Mutating a nanobody against a Flavobacteriales carrier domain

The target was a carrier domain-containing protein from a Flavobacteriales bacterium.

Target sequence: MGIHSNKILIQTEIMTKEDFFNQVEELLELEGELETNADTSIEDILEIDSLGHITLISLIKDSFGVEIKAEDFSQFDTLEDIVSKIGEANFA

Starting nanobody, numbered sequentially along the chain: QVQLQESGGGLVQAGGSLRLSCAASGITFSDNNMAWYRQTPGKQRERIAIIYTNGKAYYVDSVKGRFTISRDDAKNTMYLQMNSLIPEDTAVYYCNLIYVLGGDPGDFWGRGTQVTVSS

Computed backbone of the complex, before any changes:
């Protein structure tokens, strides 16, 4: 297994929605499989990575200090629904 | 009822320092992200610093390197250490809860505390 080393910008600014979508794409390895933006289907993400909800919960807590429960994922249709659950005030 | 009270403002000469405090009652800080805002006459209120529950903190460019936000969840208090003050930092400073379990973030503001930096 090759680990692609990249120079992730150390975030010194509040994360934007686009920063969040880019992190989702990178961590769940969606590039080439699924366009990752506000309209991206949560169901489609989970078809690619069936444990993707665990990764998303961890990313959100690490990035915003916001706790999302696994049970909440039944409420989400798209990534924008997750952004709304996080709360827009937590983004740049 | 949630109440936020800022303190520590005042008049200071350019190059000086101040430490602002925000005390909360009616809510638990450890469950919430928090921010400092400031407002000058004729301008919209500006978020200048945010601190998340995980301890990560972020700043706008105009204060980065000079201001430090911190939290003491055991005391239900947030702080803003303001160093190397300049006249452009003159404003009313407000604390705000960004994320509130069971409530709307940012719905209520305290009275604010005036910071005046003389040249």
């Amino acid at each position: 297994m090759g680990i692609h080393s990249n120079k992730i910008l150390i975030q010194t600014e509040i994360m934007t929605k686009e920063d969040f979508f880019n992190q989702v794409e990178e961590l769940l390895e969606l590039e080439g499989e699924l366009e990752t933006n506000a309209d991206t289907s949560i169901e489609d993400i989970l078809e690619i990575d069936s444990l993707g909800h665990i990764t998303l919960i961890s990313l959100i807590k690490d990035s915003f200090g916001v706790e999302i429960k696994a049970e909440d994922f039944s409420q989400f249709d798209t990534l924008e629904d997750i952004v709304s659950k996080i709360g827009e005030a937590n983004f740049a | 009822q949630v109440q936020l009270q800022e303190s520590g403002g005042g008049l200071v000469q350019a190059g000086g320092s101040l430490r602002l405090s925000c005390a909360a009652s009616g809510i638990t800080f450890s469950d919430n992200n928090m921010a400092w805002y400031r407002q000058t006459p004729g301008k919209q209120r500006e978020r200048i610093a945010i601190i998340y529950t995980n301890g990560k903190a972020y700043y706008v460019d105009s204060v980065k390197g000079r201001f430090t936000i911190s939290r003491d969840d055991a005391k239900n208090t947030m702080y803003l250490q303001m160093n190397s003050l300049i006249p452009e930092d003159t404003a009313v400073y407000y604390c705000n809860l960004i994320y509130v379990l069971g409530g709307d973030p940012g719905d209520f503001w305290g009275r604010g505390t005036q910071v005046t930096v003389s040249s």

All structures and effects on binding described here are computed estimates, untested by experiment.

The first variant, Y52W/K56N/Y58W, altered the binder's CDR2. Y52 had packed against target S63 and F64 and hydrogen-bonded to the N90 backbone, K56 had formed a salt bridge and a hydrogen bond with target D62, and Y58 had covered target Q11 through I14. The variant gave a large loss in predicted affinity and could not be placed reliably. The tryptophans may have been too bulky, and asparagine could not supply the charge.

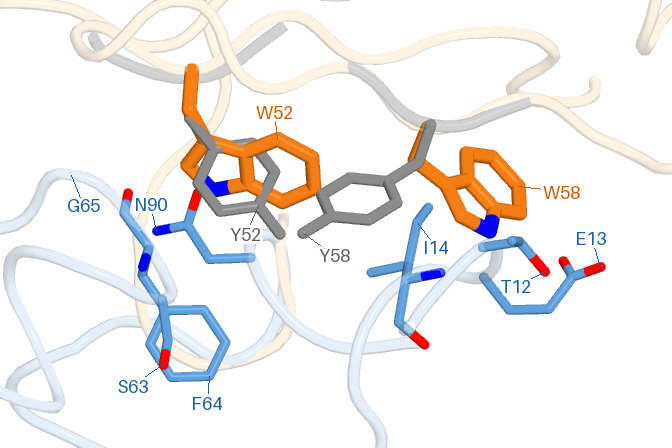
Y52W and Y58W laid onto the earlier pose near target T12 to I14, S63 to G65 and N90, with old side chains gray, new ones orange and target residues blue. These views use one predicted model apiece and draw its polar contacts as dashes; some don't hold up in repeat predictions, and the text doesn't count them.

Y52F/I98T removed the hydroxyl of Y52 and changed I98, the CDR3 residue resting on target A89 and N90. In the prediction, it appeared to impair binding, and no dependable pose emerged. Losing a hydrogen-bonding group and some nonpolar surface, both near target N90, could explain this.

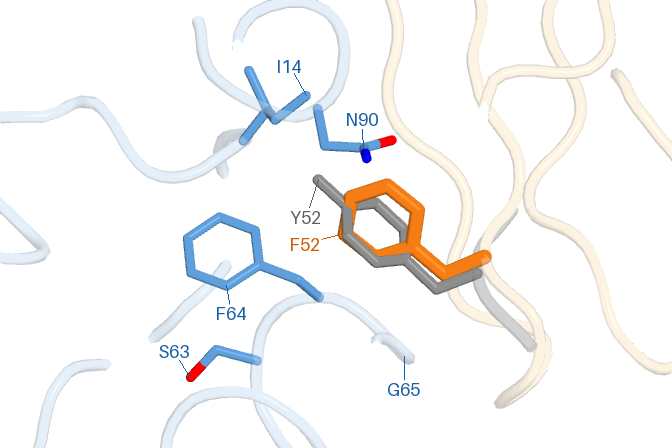
Y52F near target S63, F64 and N90.

In T53I/G103D, the CDR2 threonine had hydrogen-bonded to the backbone of target G65, while the CDR3 glycine had no stable contact. The modeled binder held the target far less avidly, in no well-defined position. Isoleucine lacks a hydroxyl to offer the backbone, though the added charge may also have mattered.

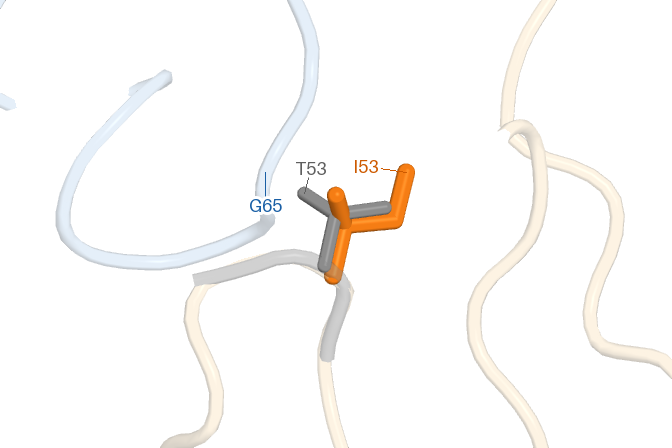
T53I beside target G65.

N33R/Y58H/I98T changed the binder's Y58 and I98 along with CDR1 residue N33, which had hydrogen-bonded to target N90 and the F64 backbone. It left the predicted hold far looser than that of the running best, with the pose unresolved. A long arginine may not fit where asparagine bridged two parts of the target.

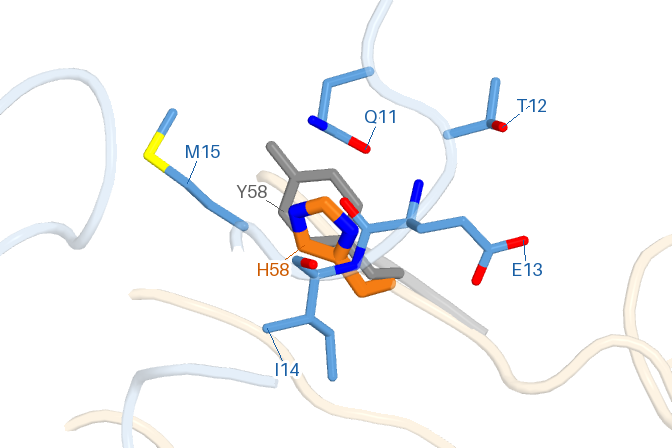
Y58H laid onto the earlier pose beside target Q11 to M15.

T53A/N54D/Y58F altered the binder's T53 and Y58 as well as N54, which had hydrogen-bonded to the backbone of target K61 and D62. This sequence was predicted to bind much more loosely and had no credible pose. Alanine and aspartate both lack side-chain hydrogen-bond donors, and target D62 might repel the new acid.

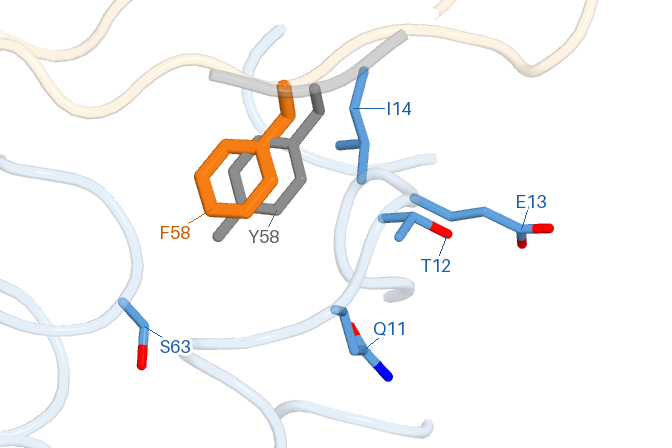
Y58F beside target Q11 to I14.

Y52S/Y58F/Y59F changed three CDR2 tyrosines, of which Y52 and Y58 lay against the target and Y59 made no lasting contact. Predicted affinity fell steeply, and the complex became uncertain. Serine was probably too short to replace the ring against target S63 and F64.

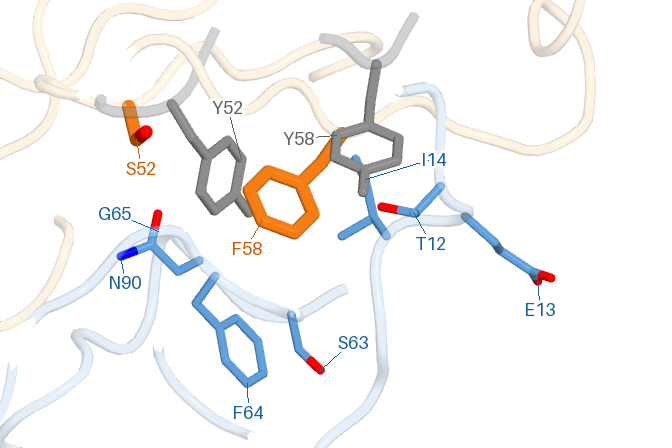
Y58F and Y52S near target T12 to I14, S63, F64 and N90.

N54Y/Y58N exchanged the binder's amide at target K61 and D62 with its ring on Q11 through I14. The modeled exchange appeared to impair binding severely and yielded no trustworthy pose. The backbone site seemed to need a compact polar group and the neighboring strand a broad one.

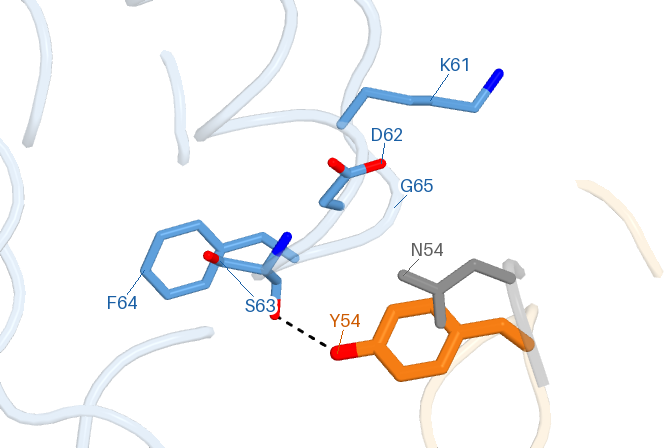
N54Y beside target K61 to G65.

Y58G/I98V trimmed the binder side chains covering target Q11 through I14 and A89 and N90. By the prediction, this binder might well bind less avidly. The pose shifted, with G58 only grazing target I14 and V98 keeping A89 alone. Binder L101 reached target K85, but Y52 left target S63 and Y99 left V66, so the lost packing was probably not repaid.

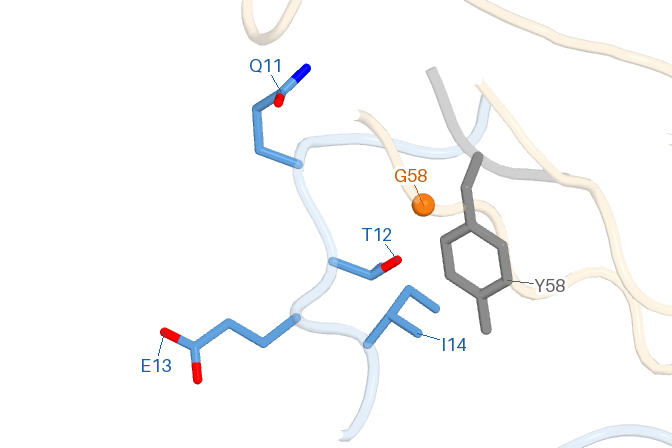
Y58G beside target Q11 to I14.

V100T/L101G changed two CDR3 residues that had no steady partner on the target. It left the predicted hold tighter, and the variant became the running best. T100 now lay against target V66, and G101 brushed K85, while binder Y58, I98 and Y99 lost contact with target Q11, N90 and V66, respectively. A smaller, more flexible loop may have settled more easily, but the contacts alone did not explain the gain.

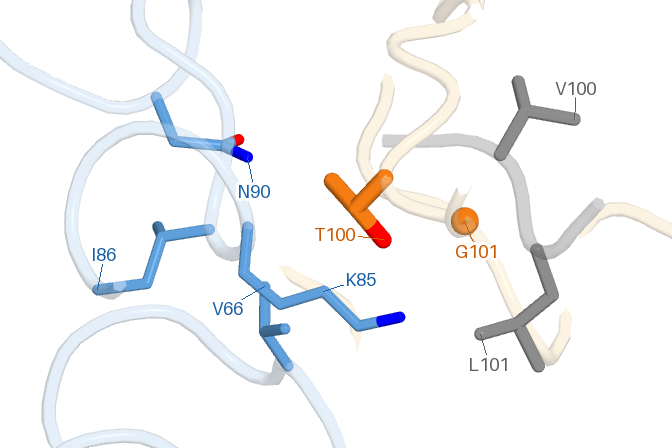
V100T and L101G near target V66, K85, I86 and N90, with the old binder laid onto the new pose.

On that background, Y58F/G103L/P105N changed the binder's ring on target T12 through I14 and two CDR3 residues without stable contacts. The sequence was predicted to bind more tightly and was carried forward. N105 hydrogen-bonded to the backbone of target S84 and K85, F58 extended to Q11, and L103 found no partner. The binder's G102 backbone bonded to target K85, K56 bonded to Q11 and I98 regained N90, although T100 left V66. The new CDR3 bonds were a plausible cause, especially as Y58F had also appeared in two weaker variants.

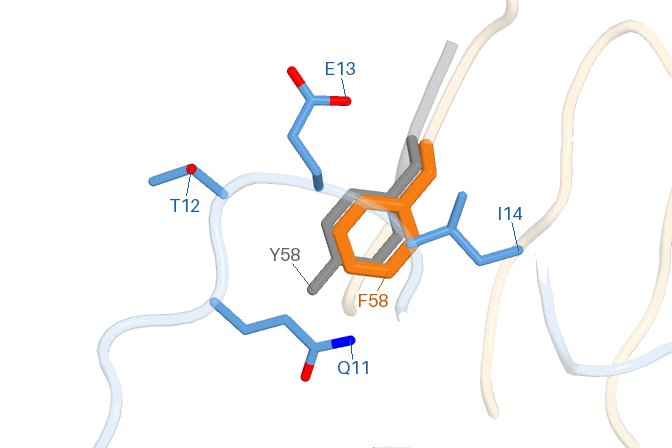
Y58F beside target Q11 to I14.

Y52R/N54S/F58L replaced the CDR2 residues contacting target S63, F64 and N90, the K61 and D62 backbone, and Q11 through I14. The result was a large predicted affinity loss, without a settled pose. Flexible side chains probably packed less well than the two rings, and serine had less reach than asparagine.

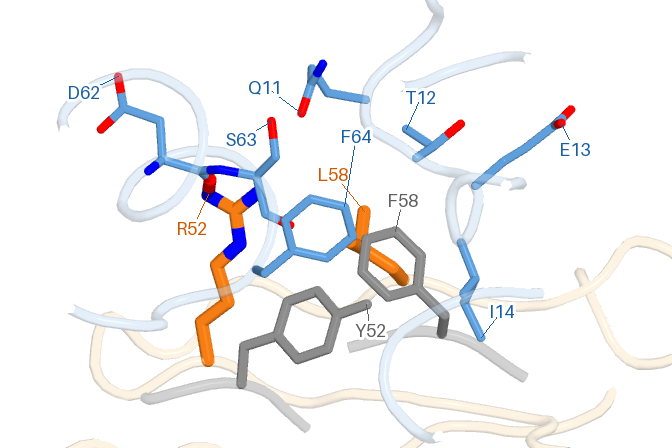
Y52R and F58L near target Q11 to I14 and D62 to F64.

I98F/G102E/N105A altered CDR3, where I98 rested on target A89 and N90, G102 bonded to K85, and N105 bonded to the S84 and K85 backbone. In the model it appeared to weaken binding greatly. F98 kept both partners, but E102 and A105 had none, and binder K56 lost target Q11. Loss of the hydrogen bonds around target K85 was the likeliest reason.

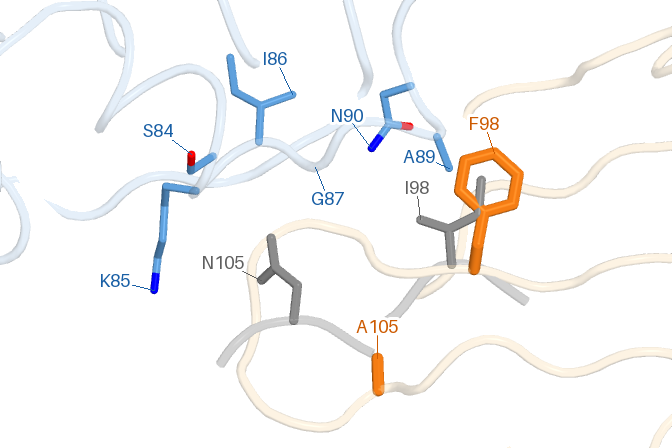
I98F and N105A near target S84 to G87, A89 and N90.

I50W/K56H changed the CDR2 isoleucine on target I14 and the lysine that bonded to target Q11 and paired with D62. The binder was expected to bind less avidly. W50 still met I14, but H56 merely leaned on Q11. Binder G101 gained a backbone bond to target K85, while G102 and N105 lost their bonds. Giving up D62 and loosening CDR3 could both have contributed.

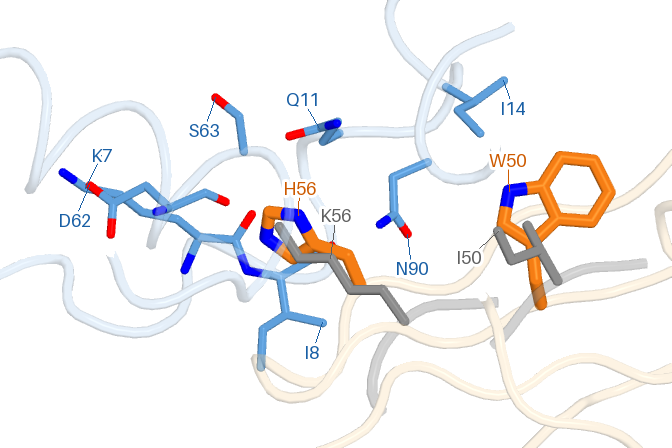
K56H and I50W near target Q11, I14 and D62.

I50S/T100W/N105V removed the binder's isoleucine on target I14, a threonine lightly touching V66, K85, I86 and N90, and the amide bonded to S84 and K85. It left the computed hold much looser and the placement doubtful. Serine offered little packing, valine no hydrogen bonding, and tryptophan may have crowded the loop.

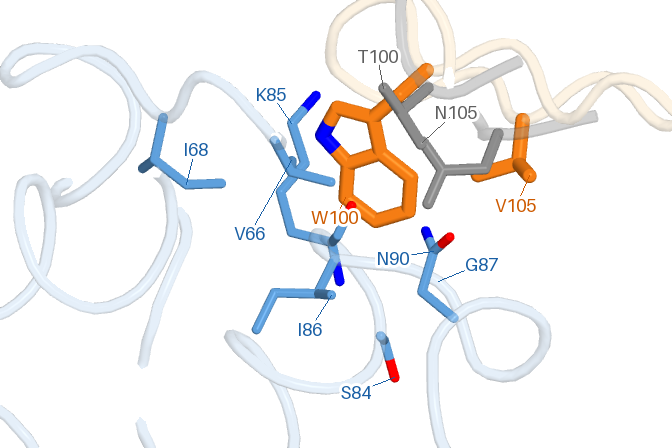
N105V and T100W laid onto the earlier pose near target V66, S84 to G87 and N90.

F29I/D107E changed one residue each in CDR1 and CDR3, neither in steady contact with the target. This sequence bound more tightly in the prediction and became the running best. I29 still had no partner and E107 only skimmed target A89, so the contacts offered no clear explanation.

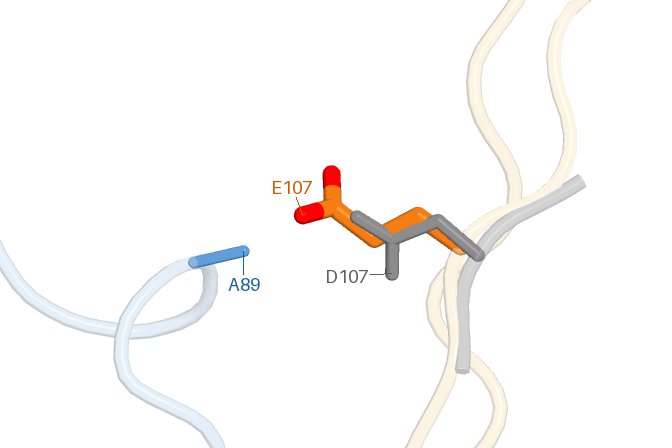
D107E near target A89.

Y52F/F58L/G102A altered the binder's rings on target S63 and F64 and on T12 through I14, plus the glycine bonded to K85. Predicted affinity dropped sharply, and no reliable complex formed in the model. As before, the missing hydroxyl at position 52 or ring at 58 was suspect, and alanine may have restricted the CDR3 backbone.

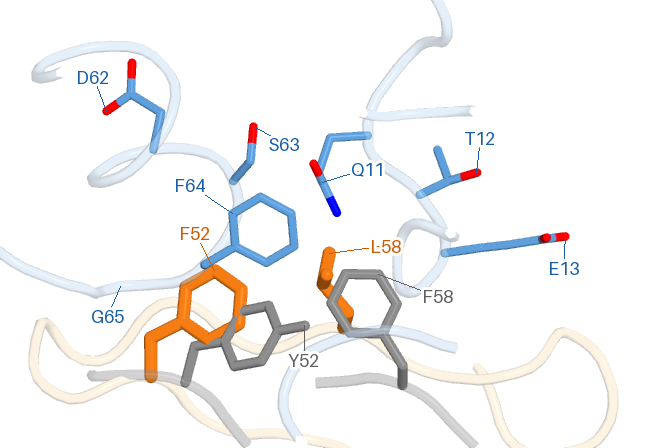
Y52F and F58L near target Q11 to E13 and D62 to G65.

N54T/K56W replaced the two CDR2 residues hydrogen-bonded to the backbone at target K61 and D62. It appeared to impair predicted binding severely. T54 only grazed target K61, D62 and G65, and W56 skimmed L9 through T12. Such glancing contacts were probably a poor substitute for directed hydrogen bonds.

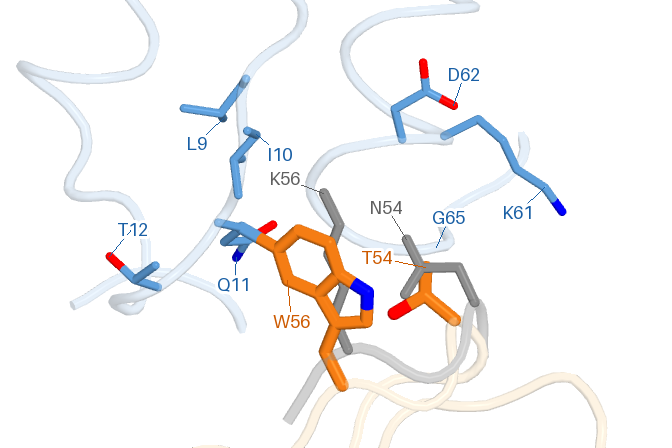
N54T and K56W near target L9 to T12, K61, D62 and G65.

In F58R/T100I/E107D, binder F58 had covered target T12 through I14, the T100 backbone had bonded to K85, and E107 had brushed A89. The binder was predicted to bind far less avidly, with no convincing pose. Arginine may have packed poorly in place of the ring, though either CDR3 mutation could have shared the blame.

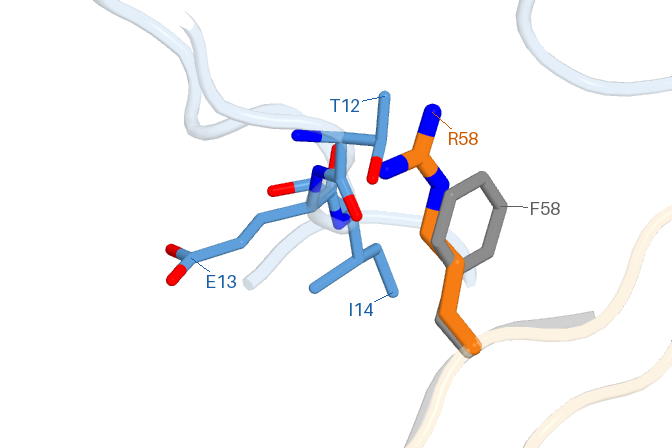
F58R laid onto the earlier pose beside target T12 to I14.

The best design overall combined V100T/L101G, Y58F/G103L/P105N and F29I/D107E. It had a confidently modeled interface and was predicted to bind far better than the starting nanobody.

Final sequence: QVQLQESGGGLVQAGGSLRLSCAASGITISDNNMAWYRQTPGKQRERIAIIYTNGKAFYVDSVKGRFTISRDDAKNTMYLQMNSLIPEDTAVYYCNLIYTGGLDNGEFWGRGTQVTVSS

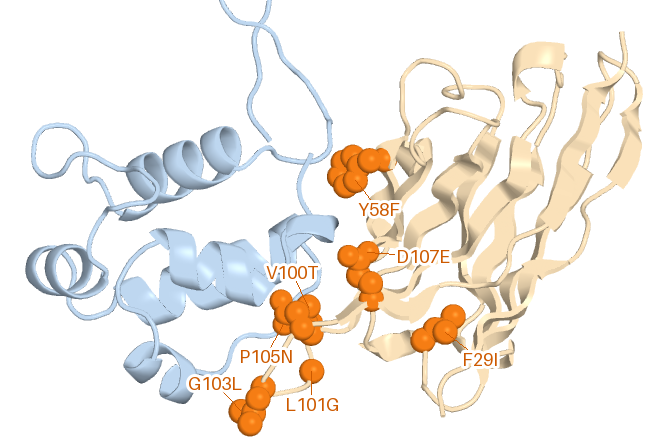
The final complex, with the target pale blue, the binder pale orange and side chains that differ from the start as orange spheres.

The predictions favored a binder that hydrogen-bonded extensively to this target's backbone, although mutations always came in groups and single-position preferences remain inferences. In CDR2, that meant T53 at target G65, N54 at K61 and D62, and K56 at D62. Beside them, the favored packing came from Y52 on target S63 and F64, with its hydroxyl available to N90, from I50 on I14, and from phenylalanine or tyrosine at position 58 over T12 through I14. Binder N33 bridged target F64 and N90, and framework R47 held the A89 and F91 backbone.

In CDR3, the predictions favored isoleucine at 98 against target A89 and N90, small residues at 100 through 102, where the binder's backbone could reach target K85, and asparagine at 105 for the S84 and K85 backbone. They argued against replacing Y52, removing the ring at 58, or trading the hydrogen-bonding side chains for bulky or nonpolar ones. The predicted gains came from largely preserving CDR2 while changing residues, mostly in CDR3, that had not yet engaged the target.